Target, a bacterial YCII-related domain-containing protein: MHALAKRLTTEEIKRAWMGWFTKYGDKFTDSGNPFMPGKEVTSAEVKDLPHDKNAITGYSIIKAESMDEALKIAQDCPMITSMRVYEAATM

Starting binder, a nanobody (VHH): DVQLVESGGGLVQPGGSLRLSCAASGDISFIVETGWYRQAPGKQRELVATIMINGSPNYADSVKGRFTISRDNAKNTVYLQMNSLRPEDTAVYYCNAKKLMDGGPLVGYWGQGTLVTVSS

The two are predicted to dock like this:
Amino acid sequence: MHALAKRLTTEEIKRAWMGWFTKYGDKFTDSGNPFMPGKEVTSAEVKDLPHDKNAITGYSIIKAESMDEALKIAQDCPMITSMRVYEAATM
Amino acid sequence: DVQLVESGGGLVQPGGSLRLSCAASGDISFIVETGWYRQAPGKQRELVATIMINGSPNYADSVKGRFTISRDNAKNTVYLQMNSLRPEDTAVYYCNAKKLMDGGPLVGYWGQGTLVTVSS
């Protein structure tokens, strides 16, 4: 959607996100928060994570019947780049 | 640019009820979630209940069946009806709203808090 993205106003983008939260509102347990810039810790070091287009910038938590359902919800999101989807195991 | 004002806190006996109100004002367009959090002395702030823009609620396990969140869109007010109150519900209750901002992040706004004390 590269040509249309350049013509959308900030308000049109926000309305699209509102539409997504509205359409799937019954699935959310947490609509999310933005992330501040992160760090990576290994056994050897702590380093700052770059805040580029590949950075994870926020999260949401949903309840879904299956990974397939979660992927359909994510694909309908008006995100600019990508969304990584994980299932948390029940313990 | 969003102001949240809580009211309805007070002292109540175990088994009693209270209704909290959170009135929102200012630039309240694009709020997608409103909710209640609580903090007891010496403890971390914890989620109590949320309501999404489409009216769907979510509750912490400790309050399910006892608390009900609701919204009056005409008054821009979210309510928390608290029934069957217990001493462990004693806390300062905070209203929170998550708003879509330019550039895409949700930003949270908080009220000042209202004290609920459940005691004999």

The site ran along a helical face of the target, from Thr10 to Asp26, and into the loop from Phe28 to Pro34. All three of the nanobody's binding loops, CDR1, CDR2 and CDR3, touched it. Residues are numbered sequentially along each chain, not by an antibody convention. All structures and effects here were predicted rather than measured, and real binding may differ. Each round altered the parent, meaning the best design up to that point.

## Round 1: Met52Ser and Ile53Lys

In CDR2, Met52 lay against the target's Phe21, Gly25, Phe28 and Ser31, and Ile53 against Met18, Phe21 and Thr22. With serine and lysine in their places, the modelled interaction got weaker, and the starting design remained the parent. Ser52 reached only Gly25, and neither new residue touched Phe21. Uncovering that aromatic ring was a likely cost, though the blame could not be divided.

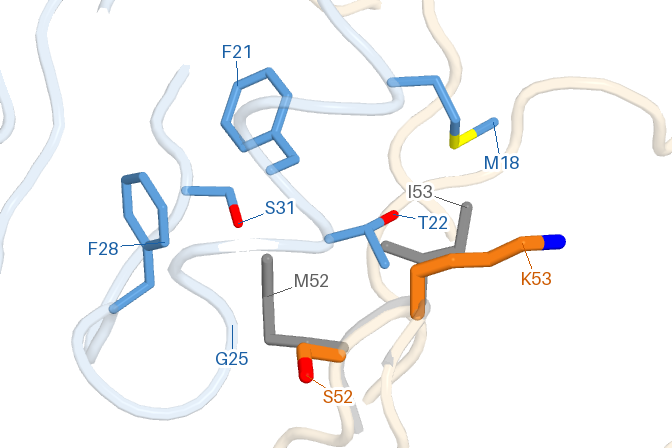
Met52Ser and Ile53Lys near target Met18, Phe21 and Phe28, with old side chains gray, new ones orange and target residues blue. In every panel, a dashed line is a polar contact in that particular model; the text counts only contacts that most of the models share.

## Round 2: Leu100Val

Leu100, in CDR3, rested on the target's Lys14, Trp17 and Met18. Shortening it to valine was predicted to be tolerated, without displacing the parent. Val100 lost Met18 but kept the other contacts, which suggested that a smaller hydrophobic side chain could suffice.

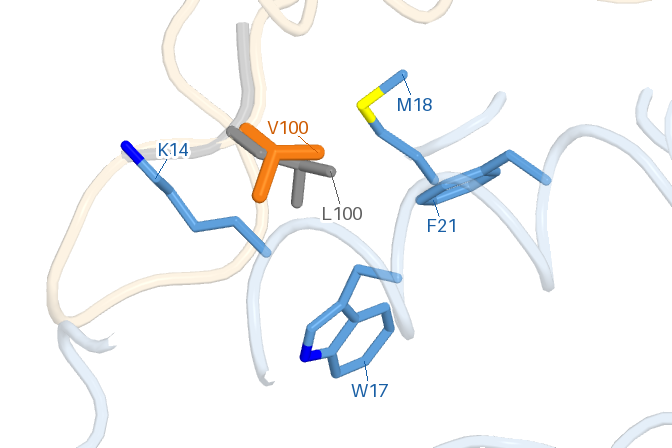
Leu100Val beside target Lys14, Trp17, Met18 and Phe21.

## Round 3: Phe30Asp and Met52Phe

The binder's Phe30, in CDR1, covered target Glu11, Lys14, Arg15 and Met18, while Met52 sat by Phe21 and Phe28. The double variant was predicted to bind worse and was dropped. Its new aspartate formed a salt bridge with Lys14 but left Glu11 and Arg15. Phe52 gained the target's Thr29 and Asp30 but lost Phe21. The additions apparently did not repay the lost packing.

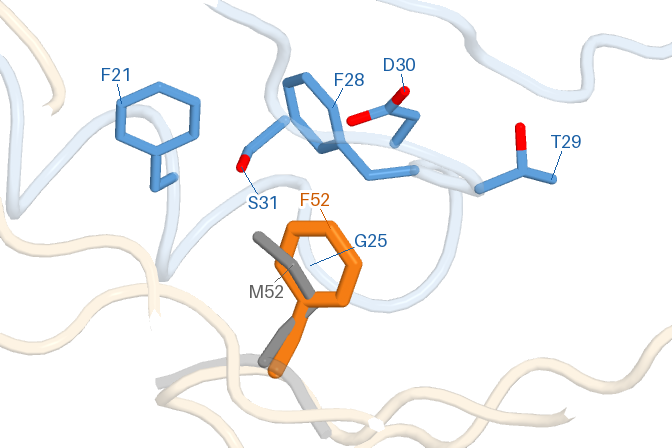
Met52Phe with target Phe21, Gly25 and Phe28 to Ser31.

## Round 4: Glu33Lys

The binder's Glu33 hydrogen-bonded to the backbone and side chain of target Ser31, close to the like-charged target Asp30. Reversing its charge was predicted to be severely damaging, so the parent stood. Lys33 kept only the side-chain bond, and binder Lys98 lost both its salt bridge to Asp30 and its hydrogen bond to the target's Gly32 backbone. Glu33 probably organized this polar network, perhaps by holding Lys98 where a second lysine would repel it.

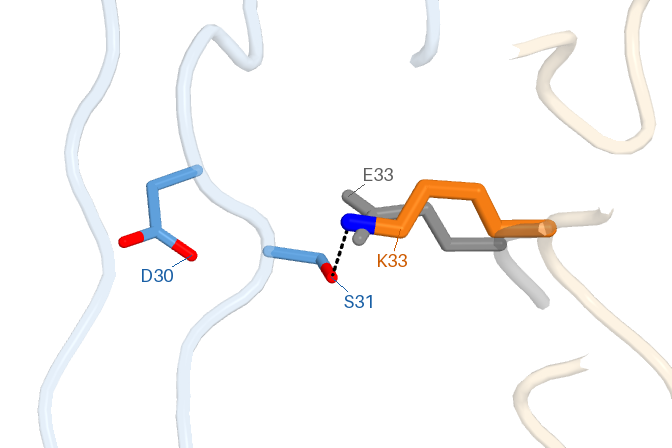
Glu33Lys next to target Asp30 and Ser31.

## Round 5: Phe30Tyr and Asp102Tyr

Binder Phe30 lay across the target helix, and Asp102 touched target Thr10 and formed a salt bridge with Lys14. Tyrosine at both positions left the modelled interaction essentially unchanged, and the parent was retained. Tyr30 preserved the ring's packing and added a hydrogen bond to Glu11, while Tyr102 kept Thr10 without the salt bridge. Either both changes mattered little or they offset each other.

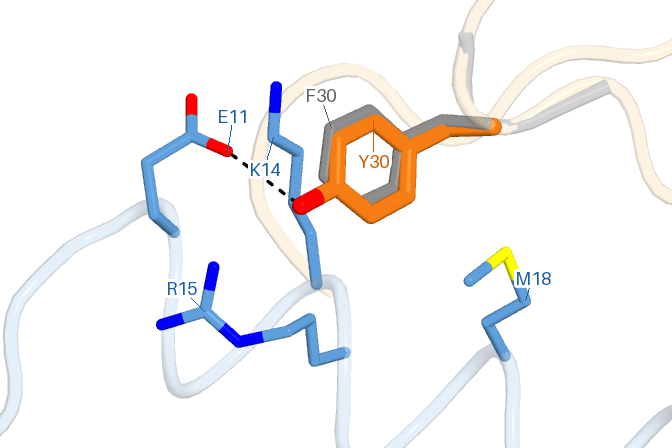
Phe30Tyr against target Glu11, Lys14, Arg15 and Met18.

## Round 6: Met52Leu and Ser56Asn

Met52 spanned the target's Phe21 and Phe28, and Ser56 hydrogen-bonded to the backbone of target Asp26. Predicted binding worsened with leucine and asparagine, and neither was kept. Asn56 bonded to the Gly25 backbone instead, and Leu52 lost Phe21 and Ser31. Every replacement for Met52 had now lost Phe21, hinting that methionine's long, flexible chain fitted best, although none had been tested alone.

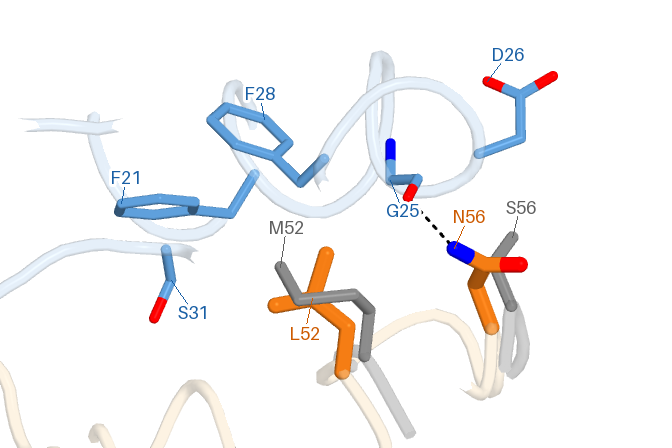
Met52Leu and Ser56Asn among target Phe21, Gly25, Asp26, Phe28 and Ser31.

## Round 7: Leu100Arg

Arginine replaced the binder leucine that lay on target Lys14, Trp17 and Met18. The modelled interaction became much weaker, and the substitution was discarded. Arg100 held only Trp17, and binder Asp102 lost its salt bridge to Lys14. A positive charge was probably ill suited to a hydrophobic patch bordered by lysine.

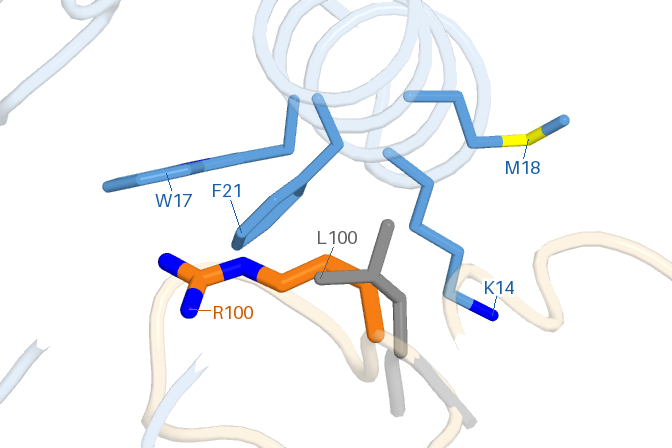
Leu100Arg facing target Lys14, Trp17, Met18 and Phe21.

## Round 8: Leu106Pro

Leu106, in CDR3, touched only the target's Ser31. Proline here was predicted to be advantageous, and this variant became the parent. Pro106 lay on Ser31 and Gly32, while binder Pro105 gained target Asn33 and Gly58, and binder Val107 gained Pro34. Asp102 lost its hold on Thr10 and Lys14. Proline restricts the backbone, and it may have settled CDR3 against the target loop.

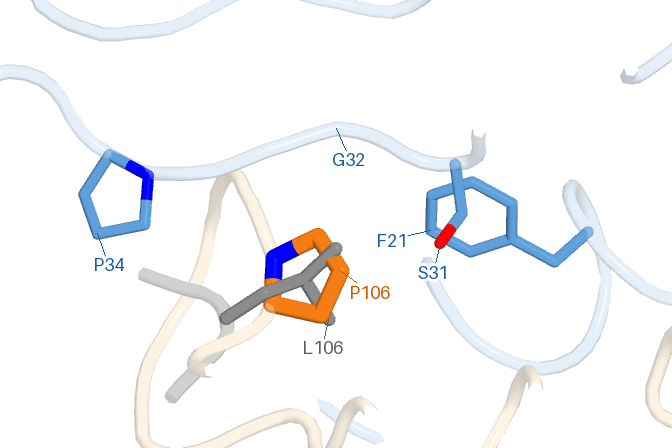
Leu106Pro near target Phe21, Ser31, Gly32 and Pro34.

## Round 9: Leu100Arg with Pro106

In the new parent, Leu100 touched target Phe21 as well as Lys14, Trp17 and Met18. The arginine variant was predicted to bind far worse and was set aside. Arg100 made hydrogen bonds to target Ser60 and the Ser31 backbone, but abandoned Lys14 and Met18, and binder Lys98 lost its bond to Gly32. The new bonds seemingly could not pay for bringing a charge into this nonpolar patch.

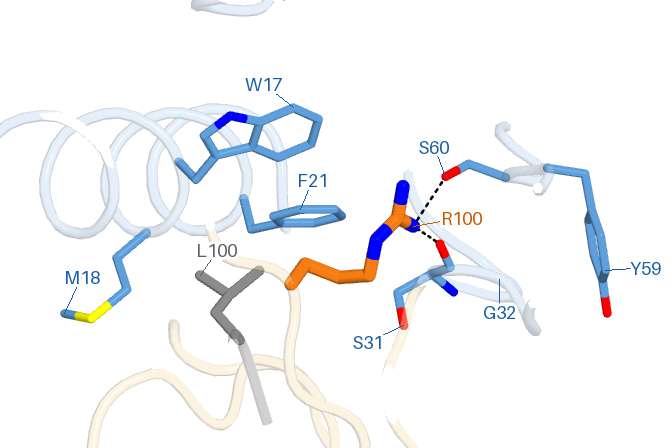
Leu100Arg with target Trp17, Met18, Phe21, Ser31 and Ser60.

## Round 10: Val107Thr

The binder's Val107 leaned on target Pro34. Exchanging it for the similarly shaped but polar threonine made no appreciable difference to predicted binding, so valine stayed. Thr107 only grazed Pro34, implying that this contact contributed little.

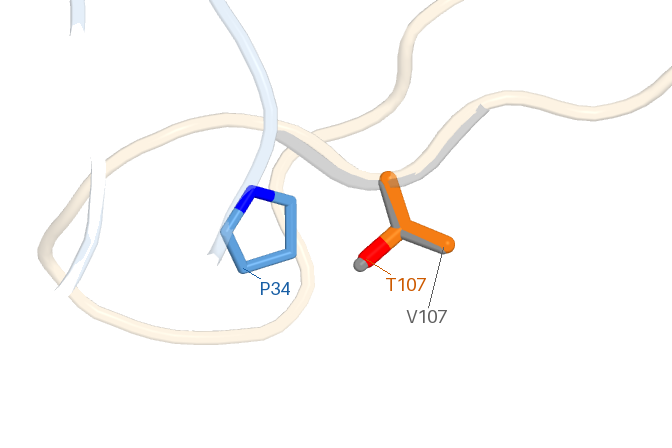
Val107Thr beside target Pro34.

## Round 11: Ser56Asn and Gly104Trp

Ser56 bonded to the target's Asp26 backbone, and Gly104, lacking a side chain, scarcely reached target Trp17. With asparagine and tryptophan, the modelled interaction got stronger, and both passed into the next parent. Trp104 packed against target Trp17, Phe21, Gly58, Tyr59 and Met83 and hydrogen-bonded to Ser60. Asn56 bonded to the Gly25 backbone, as in round 6. Filling the space between helix and strand with a large ring was the likelier source of the gain, but neither substitution was tested separately.

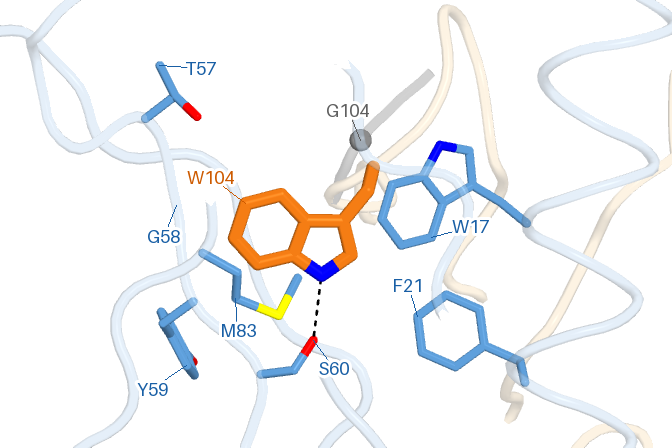
Gly104Trp among target Trp17, Phe21, Thr57 to Ser60 and Met83.

## Round 12: Asp102Gly

By now the binder's Asp102 merely brushed target Thr10, Ile13 and Lys14. Removing its side chain was predicted to be neutral, and the parent was unchanged. Gly102 stayed loosely near Ile13 and Lys14, consistent with a position that had little role at the interface.

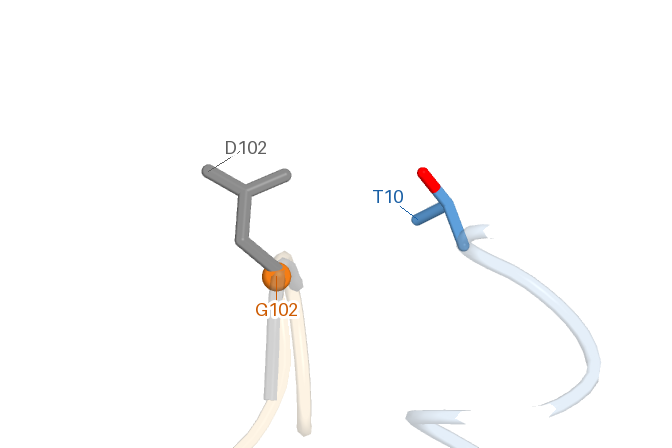
Asp102Gly near target Thr10.

## Round 13: Pro105Leu and Pro106Arg

Binder Pro105 contacted the target's Asn33, Pro34 and Gly58, and Pro106 contacted Phe21, Ser31 and Gly32. Replacing both sharply weakened the modelled interaction, and the prolines were retained. Leu105 kept only Pro34, Arg106 made almost no contact, and Trp104 lost its hydrogen bond to target Ser60. The loop had probably lost the shape that fitted this surface.

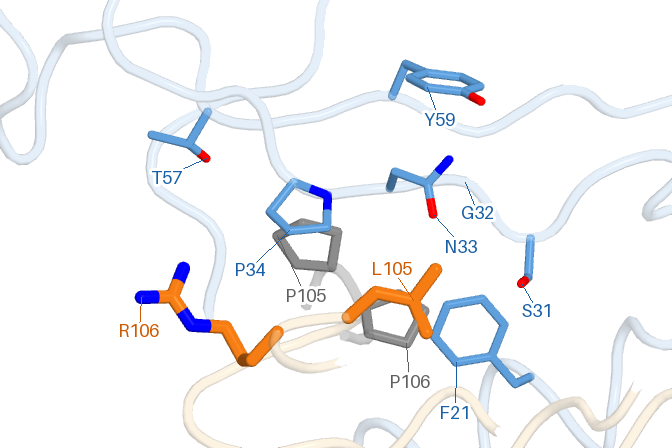
Pro105Leu and Pro106Arg with target Phe21, Ser31 to Pro34, Thr57 and Tyr59.

## Round 14: Pro105Leu

This round changed only Pro105, the binder residue on target Asn33, Pro34 and Gly58. Leucine was predicted to be damaging and was not adopted. Leu105 traded Asn33 for Thr57, while neighbouring Trp104 lost target Phe21, Gly58 and Tyr59, suggesting that the proline helped seat the tryptophan. The loss was smaller than in round 13, so Pro106Arg appeared to have added harm of its own.

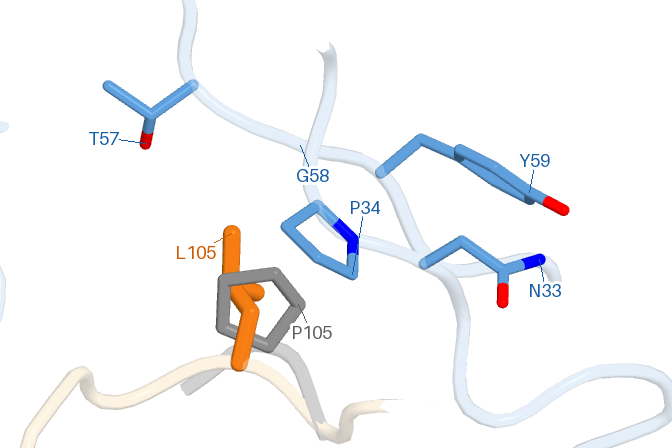
Pro105Leu beside target Asn33, Pro34 and Thr57 to Tyr59.

## Round 15: Pro105Tyr

Tyrosine took the place of the same proline between the target's Pro34 and Gly58. This variant was predicted to bind worse than the parent, which stayed in place. Tyr105 kept the proline's contacts and added target Trp17, Thr57 and Tyr59, but Trp104 again lost Phe21, Gly58 and Tyr59, shifting toward Ile80. As with leucine, disturbing the tryptophan probably outweighed any local gain.

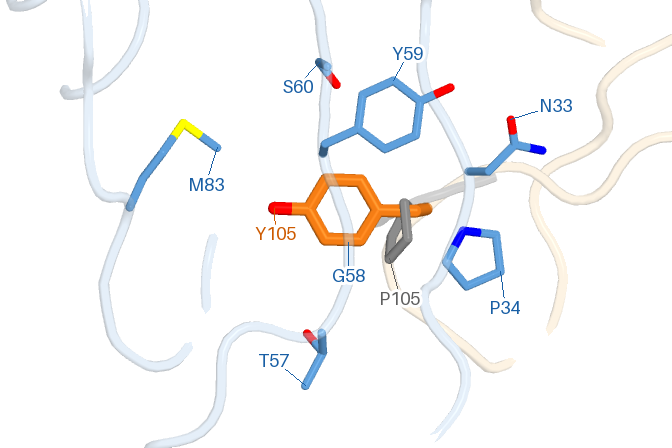
Pro105Tyr with target Asn33, Pro34, Thr57 to Ser60 and Met83.

## Round 16: Phe30Ile and Ile53Met

Binder Phe30 covered target Glu11, Lys14, Arg15 and Met18, and Ile53 covered Met18, Phe21 and Thr22. Although both positions stayed hydrophobic, predicted binding fell steeply, and the pair was rejected. Ile30 kept only Lys14 and Met18, Met53 kept only Met18, and binder Met52 lost Phe21. Shape evidently mattered as well as hydrophobicity, though either substitution could have been responsible.

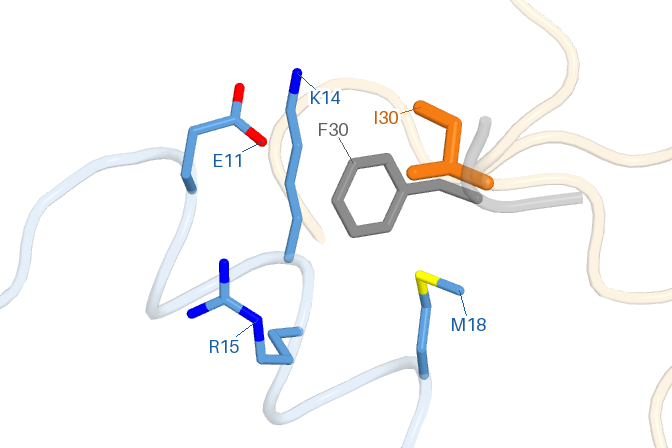
Phe30Ile against target Glu11, Lys14, Arg15 and Met18.

## The resulting design

The best design came from round 11 and carried Ser56Asn, Gly104Trp and Leu106Pro. Its interface was modelled with confidence, and it was predicted to bind far better than the starting nanobody.

Final sequence: DVQLVESGGGLVQPGGSLRLSCAASGDISFIVETGWYRQAPGKQRELVATIMINGNPNYADSVKGRFTISRDNAKNTVYLQMNSLRPEDTAVYYCNAKKLMDGWPPVGYWGQGTLVTVSS

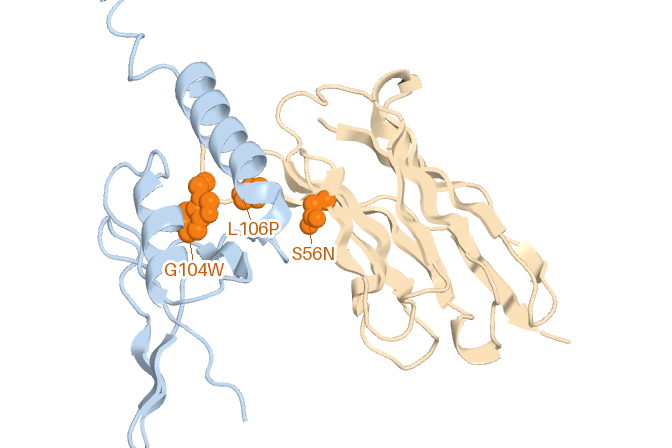
The final complex, with the target pale blue, the binder pale orange and side chains that differ from the start as orange spheres.

## What the target wants

The predictions favored close hydrophobic coverage of the target's Trp17, Met18 and Phe21. On the binder, that meant an aromatic ring at position 30, methionine at 52 and isoleucine at 53, all judged from paired substitutions, and leucine or valine at 100. They also favored tryptophan at 104, introduced together with Asn56 and reaching the target strand at Gly58 to Ser60, followed by prolines at 105 and 106. At the target loop from Asp30 to Gly32, the preferred arrangement was the polar network of binder Glu33 and Lys98. Binder positions 102 and 107 accepted the changes tried.

The predictions argued against lysine at binder position 33, arginine at 100, replacing either proline, and uncovering target Phe21. A new salt bridge or hydrogen bond did not rescue variants that gave up this fitted packing.